The target is a histidine phosphatase family protein from the Bacteroidota/Chlorobiota group, possibly one domain of it. The binder is an 82-residue minibinder.

Target sequence: MIFNKKETKTLIIMRHAKSSWGDSSVSDHERGLLDKGIKRTGKIAGFIQDNGINPDLIISSTAKRALTTAKIIAKSISYEESKIKQSKNLYLSYVDDVYDELFQLDNSIDSVMIFGHNPCFTDLVNVFANKPIDNLPTSGLAVIEFKTSNWENIPVSKSKLKHLVFPSNLD

Starting binder sequence: MDIFEEEMIEVLEEIDDELEEVAKKNPIAYINFRYRKKVFEKKMKKIKKTRQNILRLKMVLYLLKRKKYKLALELLKILIKQ

Modelled complex:
């Protein structure tokens, strides 16, 4: 069975890029990205471009590492940076907090991309994946399609893990 | 008892706690859900104790807490049938 675009919702999940440690004067919320994290995110951005992944809405955790990752991806797909929605609900969140964000979305939005943190994002992928993953790595990307026109119905809708991409797989 | 079985039991206990509130707010939803929860518990040894199934059972609890009783019941029925 193939999903009809008219009857689908798409959830695009990306864990923030690898970030810095070691400066105790910087709060967790304000930790920035490492150069290797930026490079790995560029590889994922290339995959996103090559596969025509274009979210209607980008929502990011307010944490600097998540928002910076979101800005890198937004630039690569010509998504206007000022339109990135920031949500404290995605900062060090539980899967329930993600559901709260998704279920309030206007149903005219067909695809949403979210940037956030583990362990929440690994759990979120595993809710819908037929083969569970041990860990969604930094800059890891998952794309899940749901056979429904209503965000509130994704818990009981048929789903397909369309893409699961780790930076190490793009060498 | 393995980690997955222990965690599933813990989620079922949280569902029982939430059902006390459901009984007050929507007695019909409570009765329907309690019946299906008993069916789930009888079949629990046959249901695969996987990470996905635990997370989906936690989603049932989430739906109950948000008063999405029809969806919670539908998801529980899906878990019973697998």
């Amino acid at each position: 069975m193939i999903f009809n675009k008219k009857e689908t919702k798409t959830l695009i999940i990306m864990r923030h890029a690898k970030s810095s440690w070691g400066d105790s004067s910087v709060s967790d919320h304000e930790r920035g990205l490492l150069d290797k994290g930026i490079k790995r995110t560029g590889k994922i951005a290339g995959f996103i471009q090559d596969n025509g992944i274009n979210p209607d809405l980008i929502i990011s955790s307010t944490a600097k590492r998540a928002l910076t990752t979101a800005k890198i991806i937004a630039k690569s797909i010509s998504y206007e940076e000022s339109k990135i929605k920031q949500s404290k609900n995605l900062y060090l969140s539980y899967v329930d907090d993600v559901y709260d964000e998704l279920f309030q979305l206007d149903n005219s939005i067909d695809s949403v991309m979210i940037f956030g943190h583990n362990p929440c994002f690994t759990d979120l992928v595993n809710v819908f994946a037929n083969k569970p993953i041990d860990n969604l790595p930094t800059s890891g990307l998952a794309v899940i399609e749901f056979k429904t026109s209503n965000w509130e119905n994704i818990p009981v809708s048929k789903s397909k893990l369309k893409h699961l991409v780790f930076p190490s797989n793009l060498d | 008892m393995d980690i997955f079985e222990e965690e599933m039991i813990e989620v079922l206990e949280e569902i029982d706690d939430e059902l006390e509130e459901v009984a007050k707010k929507n007695p019909i939803a409570y009765i329907n859900f309690r019946y299906r929860k008993k069916v789930f518990e009888k079949k629990m040894k046959k249901i695969k104790k996987t990470r996905q199934n635990i997370l989906r059972l936690k989603m049932v609890l989430y739906l109950l807490k948000r008063k999405k009783y029809k969806l919670a019941l539908e998801l529980l029925k899906i878990l019973i049938k697998q």

The structures and outcomes below were all computed; any change in binding is a prediction, not a measurement.

The site on the target combined helical residues (D96, Y99, D100, F103, N126, V127, F128, E152, N153, P155 and V156) with loop residues A129, N130 and P132. Most of the starting binder's contacts came from its helix 3. There R51 formed a salt bridge with target D123, and the side chain of Q52 hydrogen-bonded to the backbone of V127 and A129. L55 lay against D123, N126 and V127, and M59 against Y99, F128 and P155. Y62 packed among D96, Y99 and F103 and hydrogen-bonded to D100, which also paired with R66. L63 met P155. In the following loop, K68 formed a salt bridge with E152. From helix 4, L71, E74 and I78 all rested on V156.

Each trial was compared with the incumbent, the best design so far.

## Trial 1

The model said that R56->I + R66->N + L71->F + I78->G greatly weakened the interface with the target. The incumbent stayed. R56 had only grazed V127, but R66 had paired with D100, and L71 and I78 had packed on V156. The variant's placement was too uncertain to read new contacts. One likely factor is that glycine has no side chain with which to cover V156.

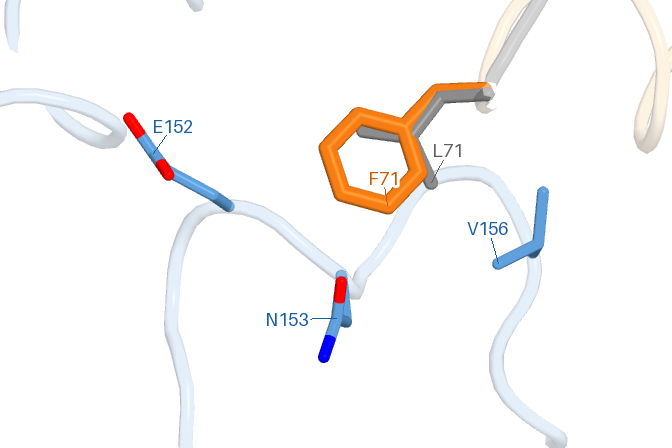
L71->F laid onto the earlier design's pose, with the old side chain gray, the new one orange and target residues E152, N153 and V156 blue. Each close-up shows one of several predicted models, with close polar atoms joined by dashes; the description keeps to bonds found in a majority of the models.

## Trial 2

Given R56->E + K68->N, the binder was predicted to bind the target worse, so neither change was kept. K68 lost its salt bridge with E152, probably because asparagine carries no charge. E56 made no lasting contact. R66 gained a salt bridge with E152 and packing on F103, while Q52 lost its packing and hydrogen bond at V127.

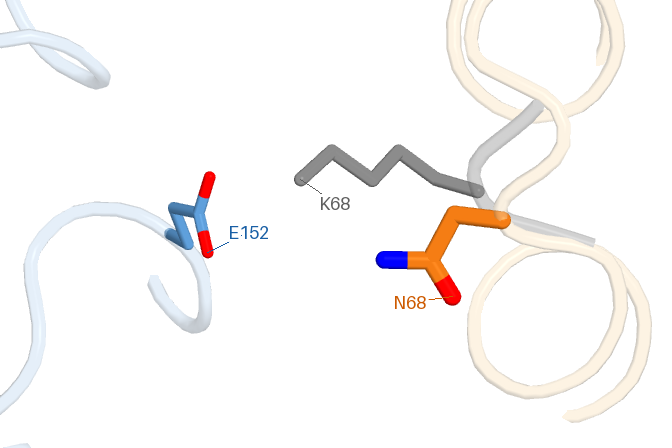
K68->N beside target residue E152.

## Trial 3

Here K68->E + L75->Y lowered predicted binding sharply, and the incumbent stood. K68 had paired with E152, while L75 had touched P155 and V156 only lightly. The new interface was not modelled with confidence. Glutamate at 68 would probably have repelled E152, since both are negatively charged, but the contribution of L75->Y cannot be separated.

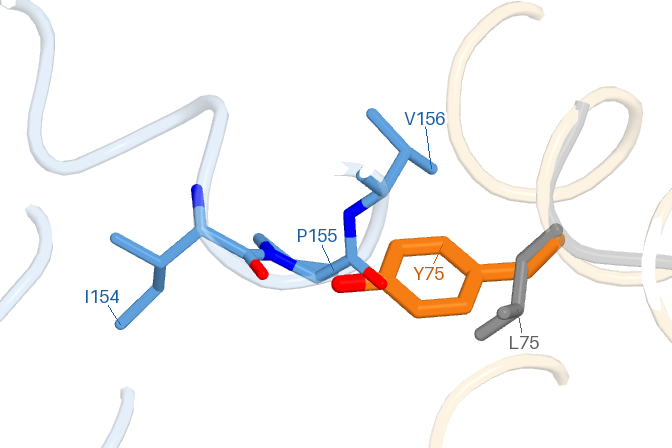
L75->Y laid onto the earlier design's pose, with target residues I154, P155 and V156.

## Trial 4

The model said that R51->K + Y62->F + L63->M + R66->M greatly weakened the interface with the target. The incumbent was unchanged. The four original residues had contacted D123, the D96–F103 helix, P155 and D100, respectively. No replacement contacts could be trusted. Methionine at 66 is uncharged, so loss of the pairing with D100 may have contributed.

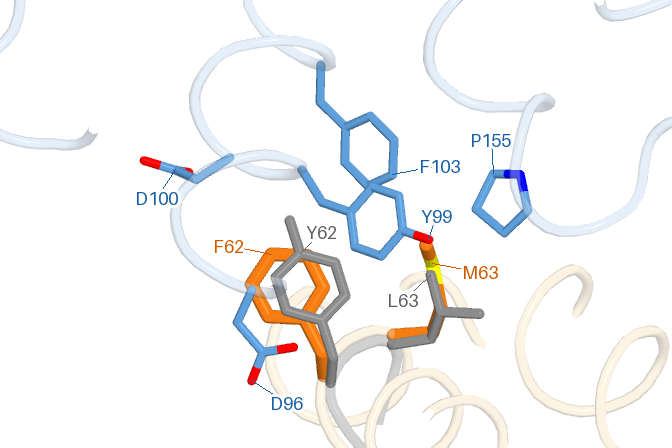
Y62->F and L63->M, with target residues D96, Y99, D100, F103 and P155.

## Trial 5

Given R36->L + K70->G, the binder was predicted to bind the target better. Both changes were carried forward in a new incumbent. Neither position, one in helix 2 and the other at helix 4, had a steady target contact before or after. The contacts therefore do not explain the gain, nor do they show which change mattered.

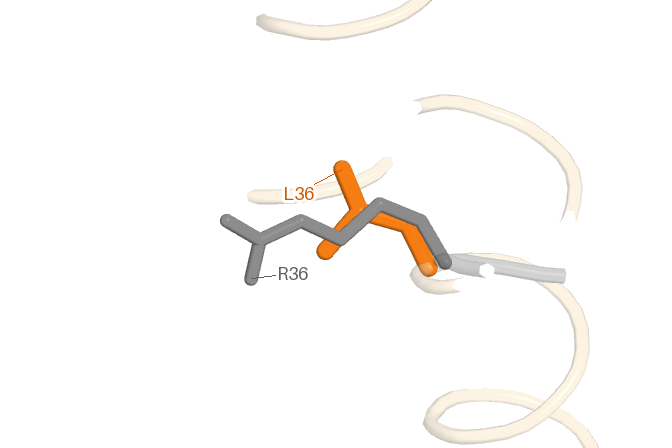
R36->L, with no target residue close enough to be drawn.

## Trial 6

Here Q52->F + R56->W + L63->N + R66->K lowered predicted binding sharply, and all four were dropped. Q52 had bonded to the backbone of V127 and A129, L63 had packed on P155, and R66 had paired with D100. The variant could not be placed reliably. Polar asparagine was probably a poorer partner for P155 than leucine, though R66->K preserved the positive charge.

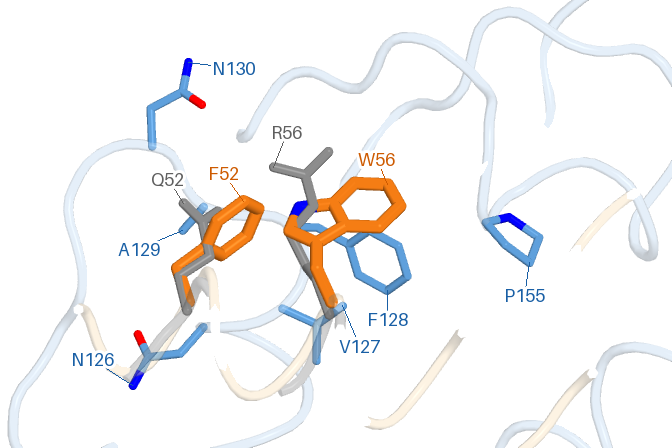
Q52->F and R56->W laid onto the earlier design's pose, with target residues N126, V127, F128, A129, N130 and P155.

## Trial 7

The model said that Y35->K + I78->Q left the interface with the target about as strong as before. The incumbent was retained. Position 35 made no steady contact in either form. At 78, glutamine kept the packing on V156 and its side chain added a hydrogen bond to that residue's backbone. That extra bond brought no clear predicted gain in this pair.

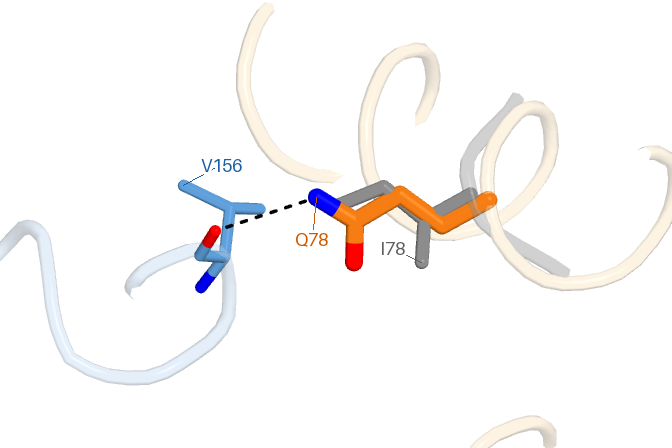
I78->Q beside target residue V156.

## Trial 8

Given R51->L + Q52->E + R66->K + L71->M, the binder was predicted to bind the target far worse. The incumbent remained in place. The old side chains had reached D123, the V127–A129 backbone, D100 and V156, in that order. No new contact was modelled confidently. Glutamate put a negative charge where neutral glutamine had bonded to the backbone, which may have suited the site less.

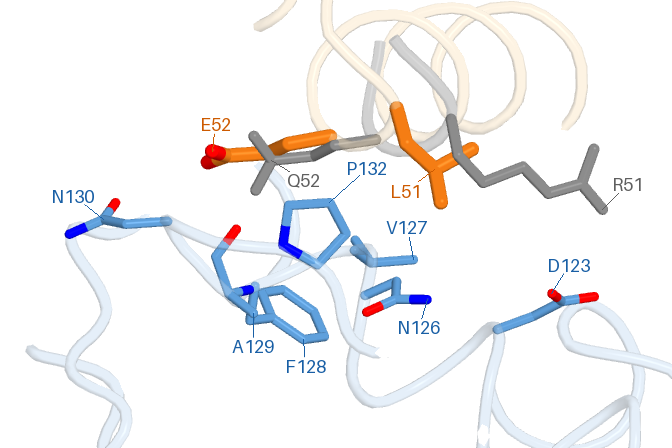
Q52->E and R51->L, with target residues D123, N126, V127, F128, A129, N130 and P132.

## Trial 9

Here Q52->F + E74->F lowered predicted binding sharply, and neither was adopted. Q52 had packed on V127 and bonded to the backbone there and at A129, while E74 had packed on V156. The changed interface lacked a dependable pose. Phenylalanine's side chain cannot form the hydrogen bonds that glutamine made, a plausible part of the loss.

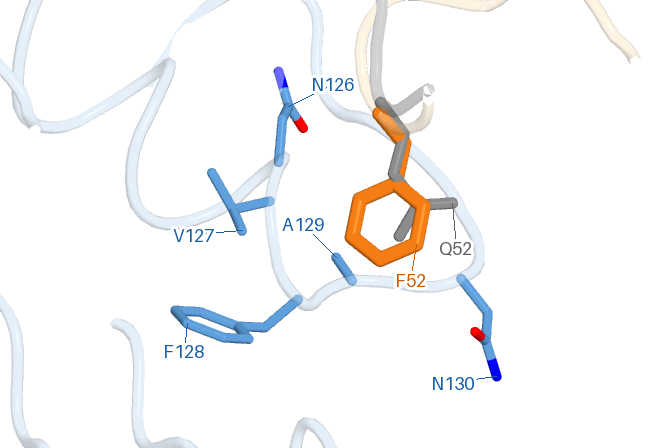
Q52->F laid onto the earlier design's pose, with target residues N126, V127, F128, A129 and N130.

## Trial 10

The model said that M59->Y + L71->M greatly weakened the interface with the target. The incumbent held. Yet Y59 kept the packing on Y99, F128 and P155, and M71 added E152 and N153 to its contact with V156. Elsewhere, Q52 lost its packing and hydrogen bond at V127 but touched P132, L55 lost N126, and R56 gained a bond to the backbone of V127. These mixed shifts do not clearly account for so large a drop.

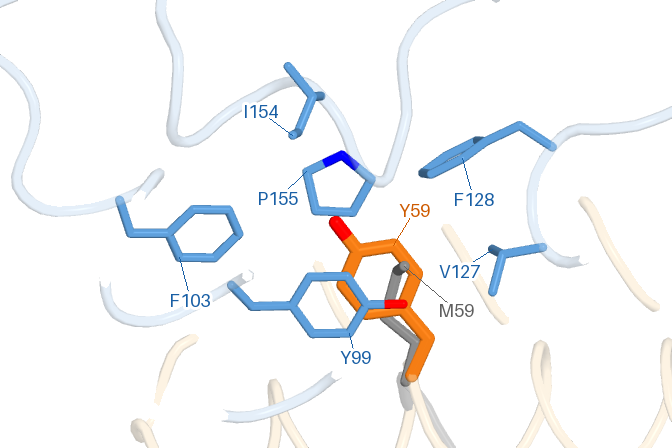
M59->Y, with target residues Y99, F103, V127, F128, I154 and P155.

## Trial 11

Given R51->P + L55->G + R56->K + I78->Q, the binder was predicted to bind the target better. All four changes joined R36->L and K70->G in the new incumbent. P51 gave up the salt bridge with D123 and packed on N126 and P132 instead. G55 kept only a faint touch on V127, much like K56, and Q52 lost its bond to the V127 backbone. Q78 packed on V156 and bonded to its backbone. The nonpolar contact from P51 may have helped offset the losses, but no single change can be credited.

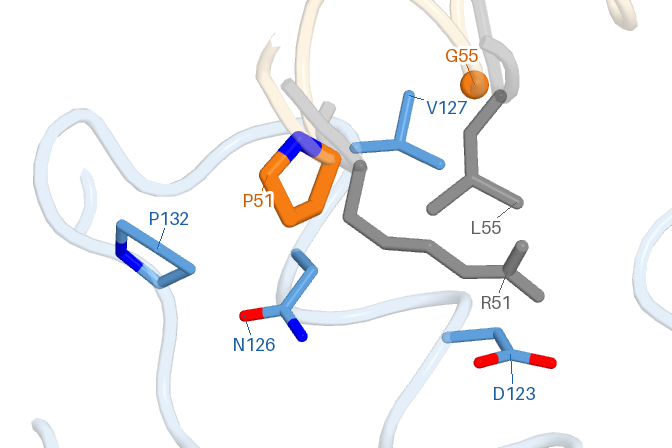
L55->G and R51->P, with target residues D123, N126, V127 and P132.

## Trial 12

Here N32->E + R34->K + P51->A + V60->A lowered predicted binding, and the incumbent kept P51. Positions 32, 34 and 60 had no steady target contact before or after. A51 still packed on N126 but no longer on P132. Alanine's smaller side chain probably covered less of the target there.

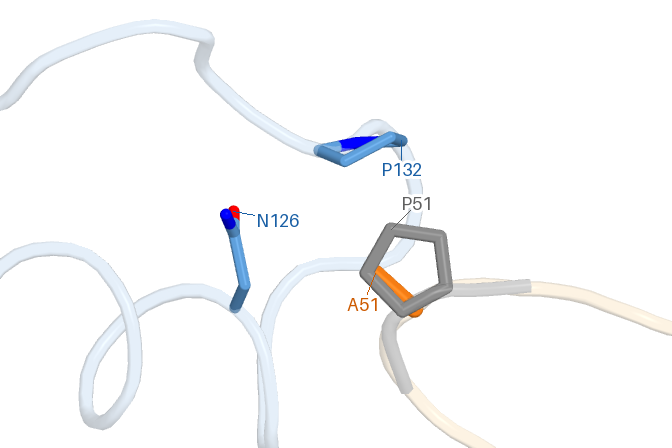
P51->A in the four-change variant, with target residues N126 and P132.

## Trial 13

The model said that K43->R + P51->A weakened the interface with the target. The incumbent again stood. Position 43 stayed clear of the target with either residue. A51 retained only slight contact with N126 and P132, consistent with its smaller size, although the pair does not isolate its effect.

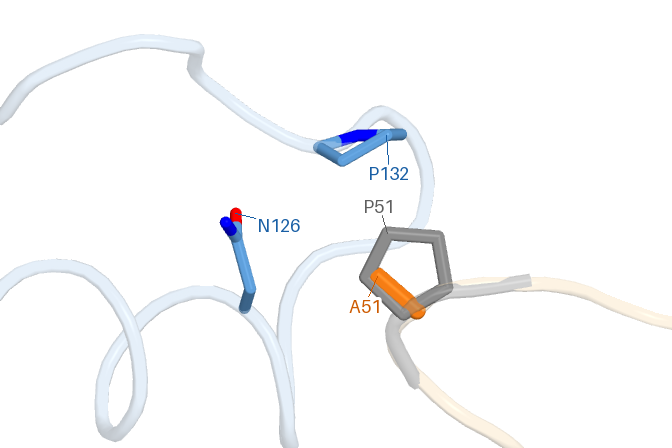
P51->A in the variant with K43->R, with target residues N126 and P132.

## Trial 14

Given Y62->H + L71->V, the binder was predicted to bind the target far worse, so both were rejected. Y62 had packed on D96, Y99 and F103 and hydrogen-bonded to D100; L71 had covered V156. The new contacts could not be resolved. Histidine's more polar ring may have been less at home beside Y99 and F103.

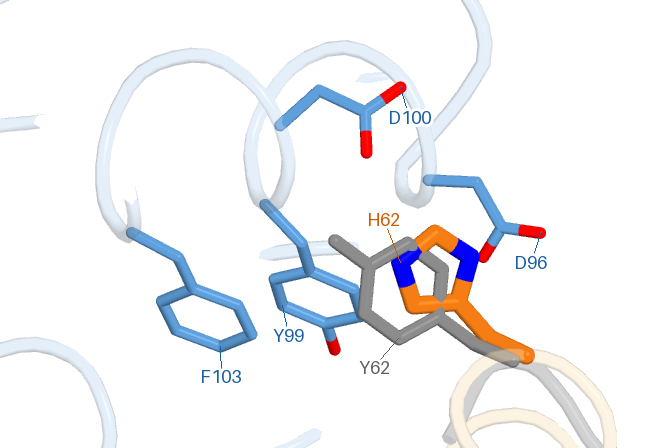
Y62->H laid onto the earlier design's pose, with target residues D96, Y99, D100 and F103.

## Trial 15

Here M59->W + Y62->F + K68->Y + E74->K lowered predicted binding, and the incumbent was kept. W59 held Y99 and P155, added F103, I154 and a hydrogen bond to Y99, but lost F128. F62 kept its packing without the bond to D100. Y68 exchanged the salt bridge with E152 for packing and a hydrogen bond, and also met F103. K74 still packed on V156. Losing the charge pairing at 68 may have outweighed some of the added contact.

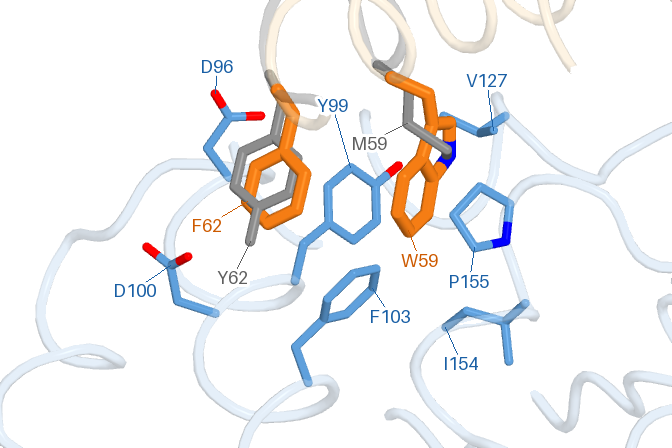
M59->W and Y62->F, with target residues D96, Y99, D100, F103, V127, I154 and P155.

## Trial 16

The model said that M59->Q + L71->F greatly weakened the interface with the target. The incumbent did not change. M59 had packed on Y99, F128 and P155, and L71 on V156. The variant's pose was not trustworthy. Glutamine is more polar than methionine and was probably a poorer match for that largely nonpolar patch.

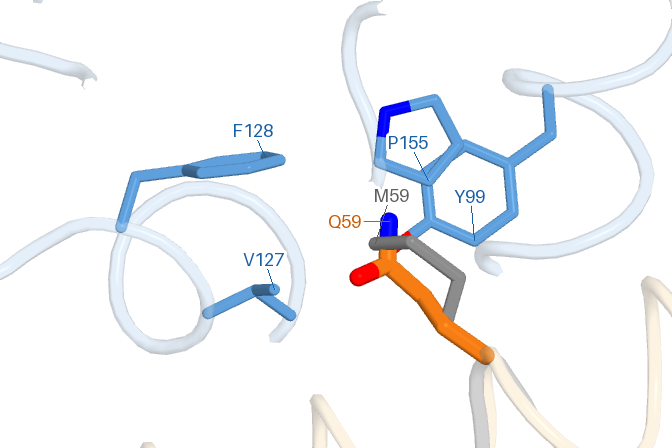
M59->Q laid onto the earlier design's pose, with target residues Y99, V127, F128 and P155.

## Trial 17

Given K56->R + M59->E + Y62->F + L71->Y, the binder was predicted to bind the target far worse. None was accepted. K56 had barely met V127, but the other three had supplied packing, and Y62 a hydrogen bond to D100. No reliable new interface emerged. A charged glutamate in place of M59 was probably unfavourable against Y99, F128 and P155.

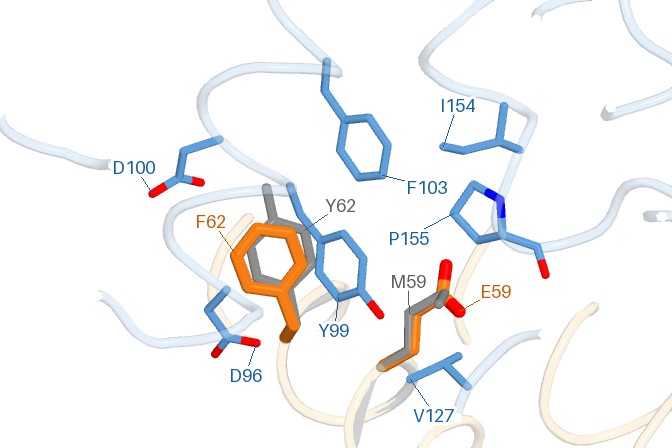
Y62->F and M59->E laid onto the earlier design's pose, with target residues D96, Y99, D100, F103, V127, I154 and P155.

## Final design

The overall best was the incumbent from trial 11, predicted to bind far better than the start. It carried R36->L, R51->P, L55->G, R56->K, K70->G and I78->Q, and its interface was modelled with confidence.

Final binder sequence: MDIFEEEMIEVLEEIDDELEEVAKKNPIAYINFRYLKKVFEKKMKKIKKTPQNIGKLKMVLYLLKRKKYGLALELLKQLIKQ

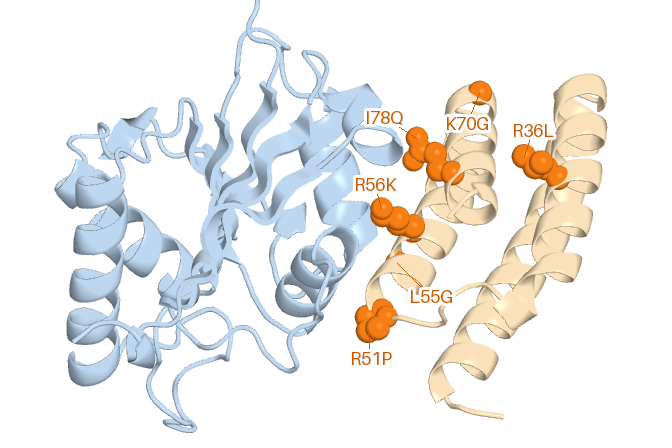
The whole final complex, with the target pale blue, the binder pale orange and the side chains that differ from the start shown as orange spheres.

## What this target wants from a binder

The predictions favored a nonpolar centre framed by matched polar contacts. M59 and L63 served the patch around Y99, F128 and P155; every replacement tried there sat in a losing combination, including aromatic ones at 59. Y62 combined ring packing with a hydrogen bond to D100, and neither phenylalanine nor histidine was in a winning set.

Positive charge was favored at 66, facing D100, and at 68, facing E152. Even lysine at 66 appeared only in losing sets, so charge alone may not suffice. Q52 was best left as a neutral side chain able to bond to the target's backbone.

On V156, the predictions favored keeping L71 and E74. Glutamine was acceptable at 78, whereas the set containing glycine there failed. Proline at 51 was favored over alanine against N126 and P132, though other changes came along each time. The D123 salt bridge proved dispensable in the winning combination.

The main things to avoid were lost or reversed charge opposite D100 and E152, and polar or charged substitutes in the nonpolar patch. Added contacts alone were no guarantee of better predicted binding. Because the changes were tested together, these remain preferences of the predictions, not proven rules for each residue.